Target, a DUF4259 domain-containing protein from Streptomycetaceae: MGTWGTGPFDSDLAADFVDGLEGLTHQQVIDVLGRAFQRVTDSGEGVDGGDGAEAIAAGALVASTLPDSPIVIDPDDGPRKPLPTLPASLRASARLALHRVLQGGSEMATGWVDSADADQWRQEVRQILQPLETPTDH

Starting design, a 77-residue minibinder: SNLPAKIKAIDKKGREYTGVLEQVDDKRMKLTLSDKDEIEEFIHRVNKKVMAMKPGDKRPAIFFDGKKDIPLKITLL

Predicted structure:
């Protein structure tokens, strides 16, 4: 996996995932994001740490496109060109995937030296998840 | 940046390592860790937050040794 922190773009896999968006068509970007979420939701009993890392990065990208989202992607971490218009179905898929990453059997949830770092990681994932929830979820 | 720099690392079992963290080119960083008898090298992408570390700063990290992920807590010295 390879990461230097608990943030959505701190891993090599997350950074490689974002680089892989370069030069893709609008539909290819949508498909790549959707597959990242689907690998997590289809994982059954366990979520691979790499799949989790890519889904968290993809989720942050989707969240950043939503109106009034507090999620701001550092220009050095994000795609070099603006994301295309994303369909609402990606928001729903991202929400399900990030909920799954936070549940038991997720390698990233248990992959930290101490509980403070694990808690920080959970907090950062929950911050991404918040704008993905609908207002009617209150 | 403060690189190259000496670092201390601690794994989940409390095993302590010393090492050097350096940028090897525009895109890659190298962490060389040693404990008493063994030396390991990890090459990963440059991370802007790591480049900004100051002496005494700590970061959680997970490094892949080619077979498994190794959780570490890194301190810049």

The site includes the target's N-terminal loop from M1 to T6, an acidic stretch with D10, D12, D16 and D19, and a loop from G111 to D114. All structures and effects described here come from computation, with nothing measured. Each candidate makes substitutions in the binder and is compared with the reference, the best design up to that point.

What do K6E and P60N do to the starting design? The candidate is predicted to bind more weakly. Strand position 6 has no lasting target contact with either residue. P60 makes a backbone hydrogen bond with target G5 and rests against W112 and D117, whereas asparagine touches only D117, to which it hydrogen-bonds. That polar bond may be a poor trade for proline's fit against an aromatic ring.

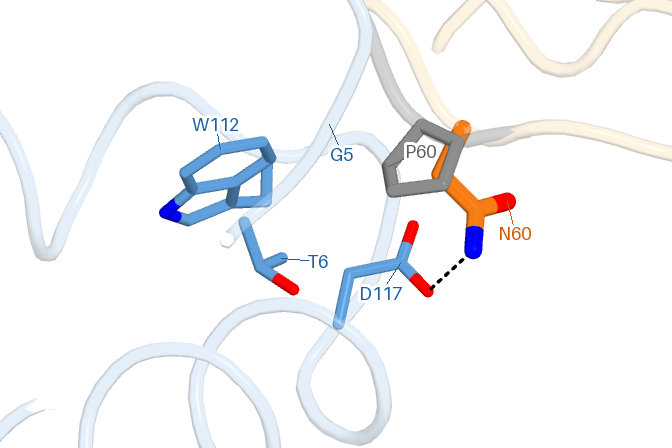
P60N near target G5, T6, W112 and D117, with the old side chain gray, the new one orange and target residues blue. The close-ups each come from a single predicted structure, whose polar contacts are dashed; the description keeps to bonds found in a majority of the models.

How does the pair D11E and E40F fare? It is predicted to be beneficial and becomes the reference. Both positions lie on strands: 11 only grazes target V113 before and after, and 40 makes no consistent contact. Binder R59 and A61 gain packing on target W4, and P60 on G5, but the substituted residues' own contacts do not explain the gain.

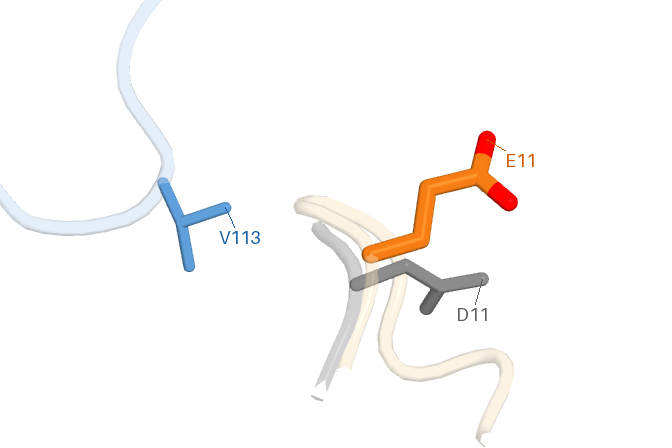
D11E beside target V113.

What happens with R45K and I62F? Predicted binding is far worse. Lysine at strand position 45 keeps the salt bridges to target D16 and D19 but loses the backbone hydrogen bond to D12 and the packing on D12 and A15. F62 retains isoleucine's contacts with target T3, G111 and W112. Charge alone may therefore be insufficient at 45, although the bulkier ring at 62 could also contribute.

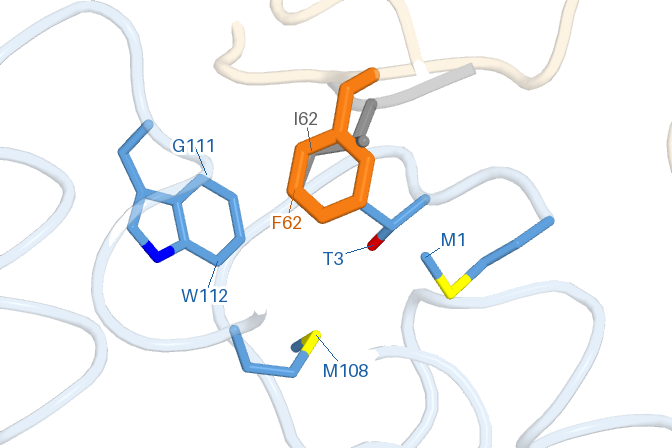
I62F among target M1, T3, M108, G111 and W112.

What is the effect of A61S with F63I? This candidate is predicted to bind more tightly and takes over as the reference. Strand position 61 trades packing on target W4 for a hydrogen bond to the T3 backbone. F63 lay against target G2 and W4, while isoleucine only brushes M1 and G2. Binder M29 now reaches W4 and H44 engages D12, though R59 loses its salt bridge to target D10. The small hydroxyl and the smaller neighbor may let this loop seat better, but their shares cannot be separated.

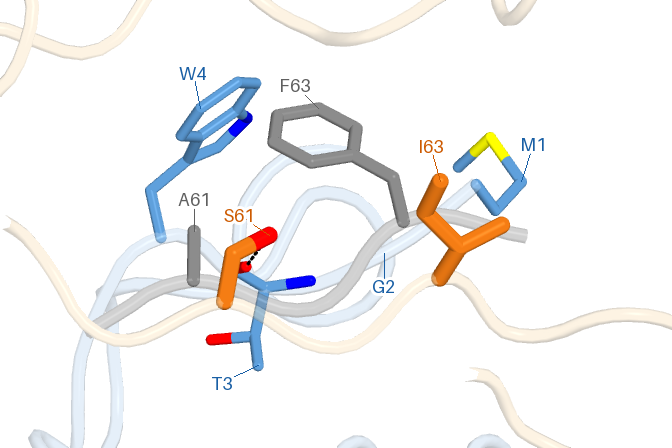
A61S and F63I along target M1, G2, T3 and W4.

Do I10T and K12R change anything? Together they are predicted to be about neutral, so the reference stays. Strand position 10 skims target V113 either way. In the nearby loop, arginine keeps lysine's hydrogen bond to the target T110 backbone and adds one to W112, but gives up packing on V113. These changes may roughly cancel.

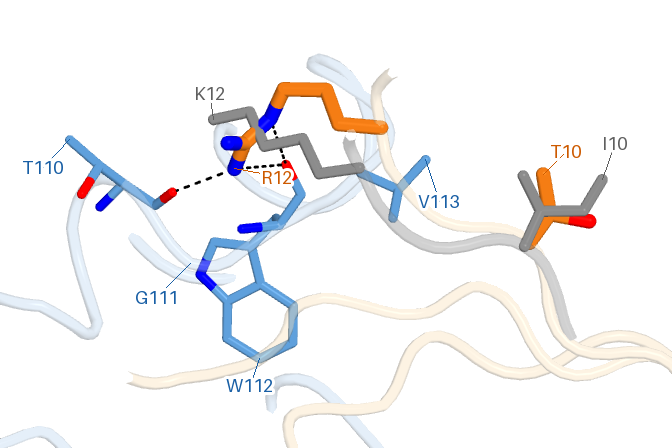
I10T and K12R near target T110, G111, W112 and V113.

Where do H44M and I62K lead? They are expected to hurt badly. On its strand, H44 packs against target W4 and D12 and hydrogen-bonds to D12, and methionine holds none of this. K62 loses isoleucine's backbone pairing with target T3 and its packing on T3, G111 and W112. Binder F64 also leaves target G50 and A53. A charge probably suits the largely nonpolar spot at 62 poorly, though either substitution could be costly.

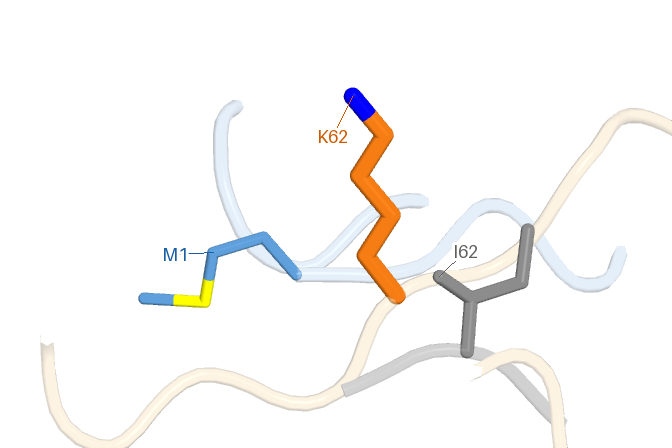
I62K near target M1, with the old binder overlaid on the new pose.

What about I63F combined with P71A? Weaker binding is predicted. Phenylalanine regains target G2 and W4, while binder M29 loses W4 and H44 loses D12, reversing shifts seen when I63 arrived. At strand position 71, alanine makes only glancing contact where proline packed on target G111 and W112. Both the larger ring and the lost packing are plausible costs.

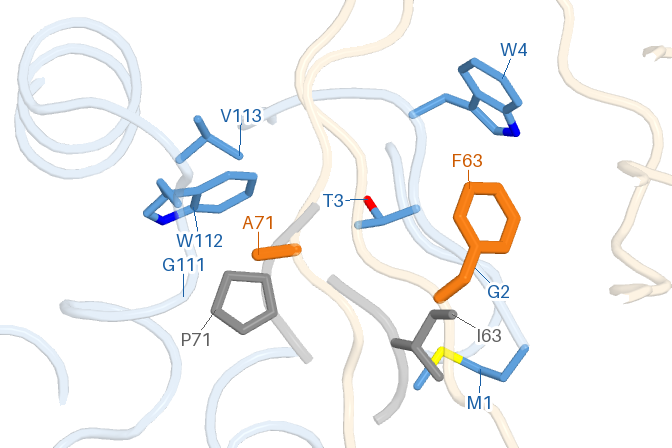
I63F and P71A with target M1 to W4 and G111 to V113.

How do M29E and S61H perform? They are predicted to be strongly deleterious, and no reliable bound arrangement emerges. In the reference, strand residue M29 lies against target W4 and S61 bonds to the T3 backbone. A carboxylate by the tryptophan or a bulky ring in serine's place could be disruptive, but there are no trustworthy new contacts to check.

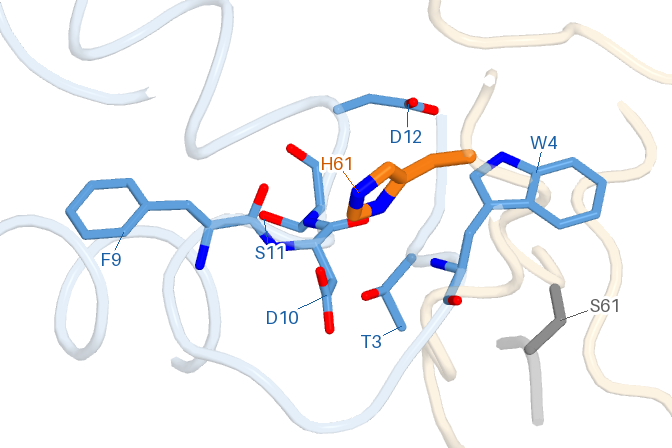
S61H near target T3, W4 and F9 to D12, with the variant overlaid on the earlier pose.

What follows from K49R and S61D? The candidate is predicted to bind much more weakly. At helix position 49, arginine keeps the salt bridge to target D10 but packs on W4 instead of D10. D61 still bonds to the target T3 backbone. However, the binder shifts, its L21 and M29 lose W4, and its K12 loses V113. Aspartate may be unwelcome so near an acidic surface, or arginine may intrude on the packing around W4.

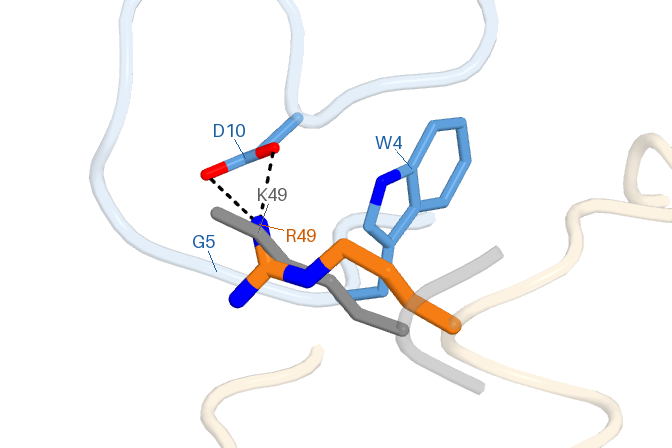
K49R beside target W4, G5 and D10.

What is the outcome of I43M with R45N? Predicted binding falls sharply, with no dependable pose. Strand residue I43 had only marginal contact with target M1 and D12. Asparagine at 45 is short and uncharged, so it cannot replace arginine's salt bridges to target D16 and D19, making it the likelier cause.

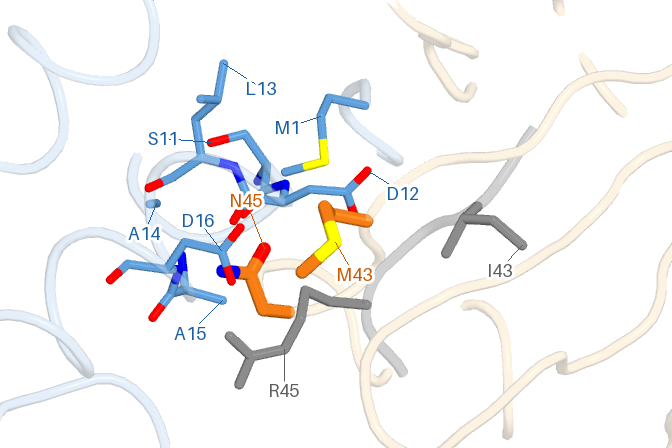
I43M and R45N near target M1 and S11 to D16, with the variant overlaid on the earlier pose.

How does the binder respond to K48Y and P60R? It is predicted to bind far worse, and its placement becomes uncertain. Helix residue K48 formed salt bridges with target D74 and D76, which tyrosine cannot do. Long, flexible arginine is also unlikely to reproduce proline's compact fit against target G5, W112 and D117.

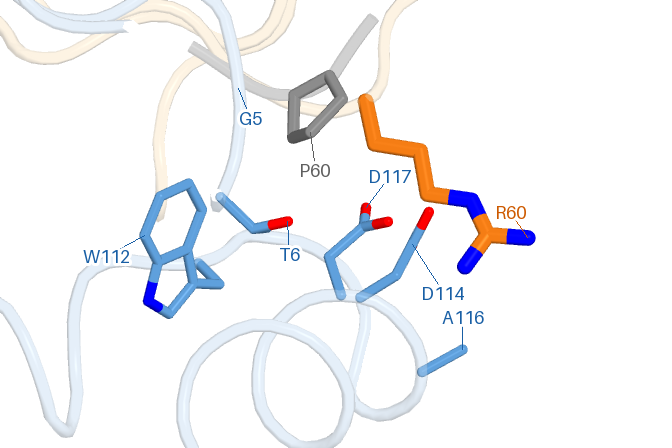
P60R near target G5, T6, W112, D114, A116 and D117, with the variant overlaid on the earlier pose.

What comes of E11R and R28D? These charge reversals are expected to hurt greatly, leaving no credible pose. Both strand positions are peripheral, with E11 just reaching target V113 and R28 just reaching D16. Aspartate at 28 might be repelled by the acidic stretch, but such faint contacts do not account for so large an effect.

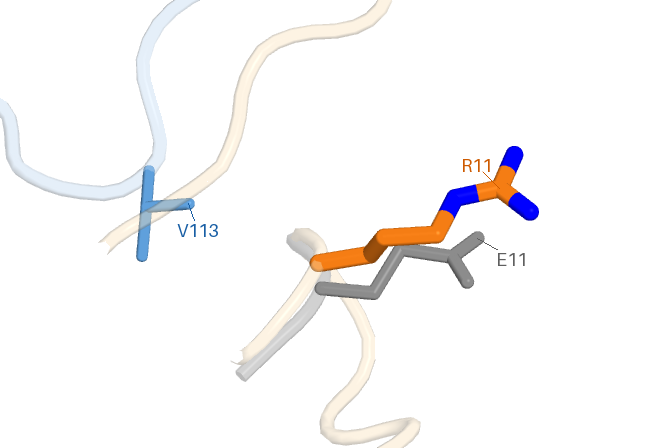
E11R beside target V113, with the variant overlaid on the earlier pose.

How do K12S and K49Q compare with the reference? They are predicted to be deleterious. Serine loses the hydrogen bond to the target T110 backbone and only skims V113, probably because it is too short. Q49 replaces a salt bridge and packing on target D10 with a hydrogen bond. Both long, positive side chains may matter.

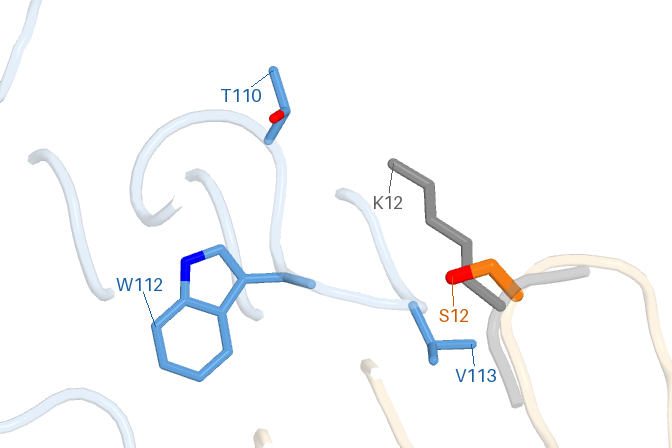
K12S near target T110, W112 and V113.

What happens when E11R is paired with R45K? Much weaker binding is predicted, in a shifted pose. R11 has no stable target contact, and K45 keeps only the salt bridge to target D16. Binder L21 and M29 lose target W4, and K48 loses its bridge to D76. Each substitution has appeared in another poor candidate, but neither has been tested alone.

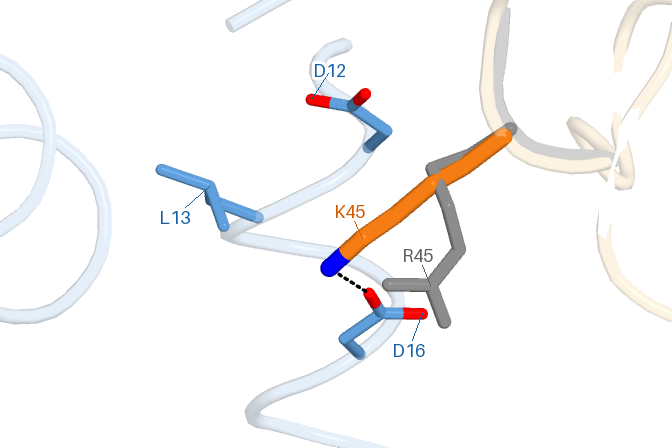
R45K near target D12, L13 and D16, with the old binder overlaid on the new pose.

What do N47I and P60L bring? The pair is predicted to be highly deleterious. Loop residue N47 packed on target W4 and hydrogen-bonded to the D10 backbone, while isoleucine does neither. L60 loses proline's contacts and only grazes target T3 and W4. The binder moves, and its L21, M29 and H44 come off W4. Greater hydrophobicity apparently cannot replace specific shape and hydrogen bonding here.

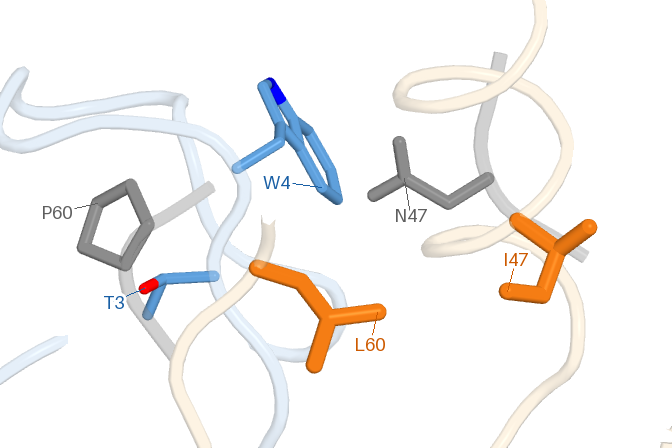
N47I and P60L near target T3 and W4, with the old binder overlaid on the new pose.

Where does R45Q with S61P leave the design? It is predicted to bind much worse, without a well-defined pose. Glutamine lacks the charge that pairs with target D16 and D19. Proline removes the hydroxyl available to the target T3 backbone and may distort the binder strand.

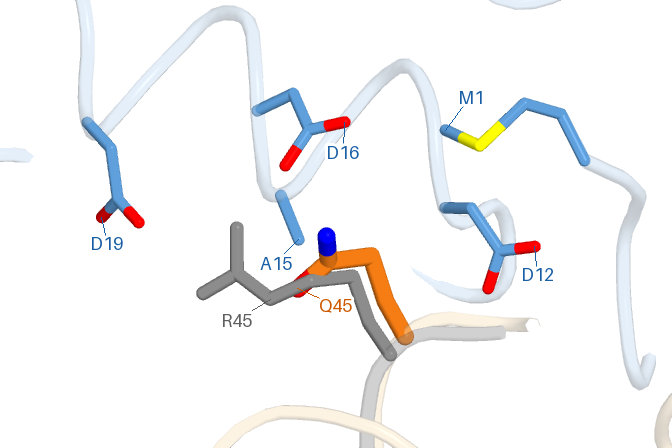
R45Q near target M1, D12, A15, D16 and D19, with the variant overlaid on the earlier pose.

What is the result of H44E and N47V? They are expected to hurt severely. Neither new residue stays in contact with the target, whereas the old ones touched W4 and bonded to D12 and D10, respectively. The binder shifts, and its L21 and M29 lose W4. Glutamate may be repelled by target D12, and valine has no side-chain hydrogen-bond donor.

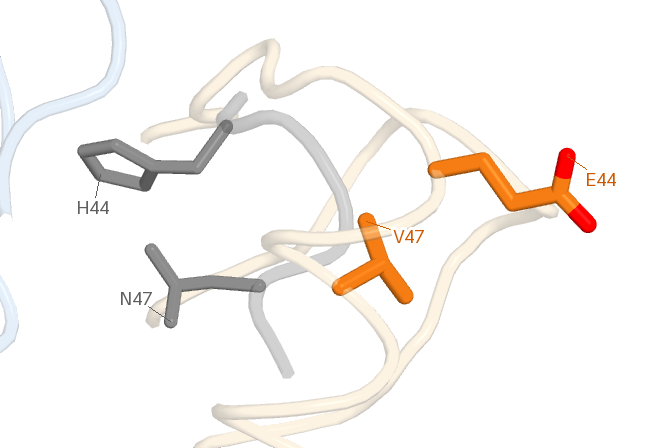
H44E and N47V, with the old binder overlaid on the new pose and no target residue close enough to draw.

How do V50A and S61A turn out? The candidate is predicted to bind more weakly. Helix position 50 still touches target W4, with a smaller side chain. A61 trades the bond to the target T3 backbone for packing on W4, while binder M29 and H44 lose that tryptophan. This fits a useful role for the serine hydroxyl, though V50A may share the cost.

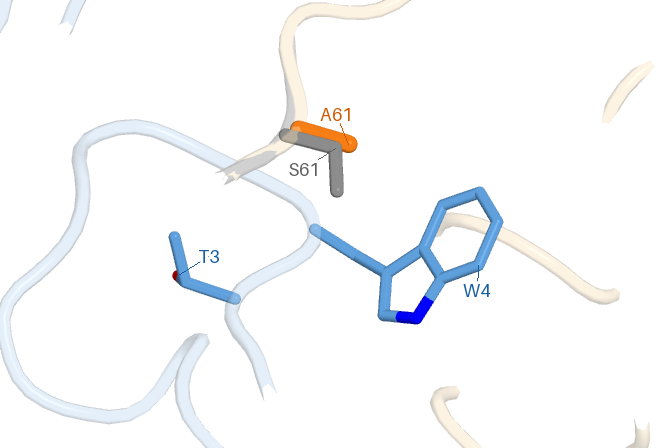
S61A beside target T3 and W4.

The best design overall carries D11E, E40F, A61S and F63I. It has a confidently modelled interface and is predicted to bind far more tightly than the starting design.

Final design: SNLPAKIKAIEKKGREYTGVLEQVDDKRMKLTLSDKDEIFEFIHRVNKKVMAMKPGDKRPSIIFDGKKDIPLKITLL

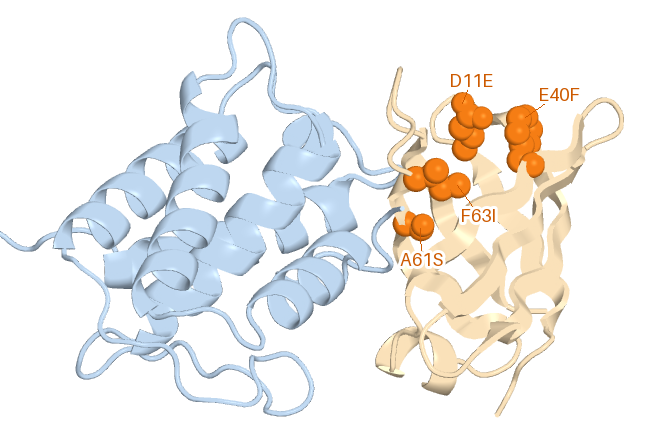
The final complex, with the target pale blue, the binder pale orange and side chains that differ from the start as orange spheres.

The predictions favor a binder that surrounds target W4 with nonpolar side chains, including L21, M29 and V50, supported by H44 and N47, which also hydrogen-bond to target D12 and D10. Along the target's N-terminal loop, they favor backbone pairing through P60, I62 and F64, with small, polar S61 and aliphatic I63 between them. P60, I62 and P71 also provide compact packing on target W112.

The target's acidic patches call for positive partners: R45 for D16 and D19, K48 for D74 and D76, K49 for D10, and K73 for D114 and D117. Position 12 appears to need a long donor, lysine or arginine, to reach the target T110 backbone.

Since substitutions came in pairs, single-position preferences remain inferences. The predictions argue against replacing R45, even with lysine, or replacing P60, H44 or N47. They also disfavor acidic residues near target W4 and D12, a large side chain or proline at 61, a charge or aromatic ring at 62, and charge reversals at 11 and 28.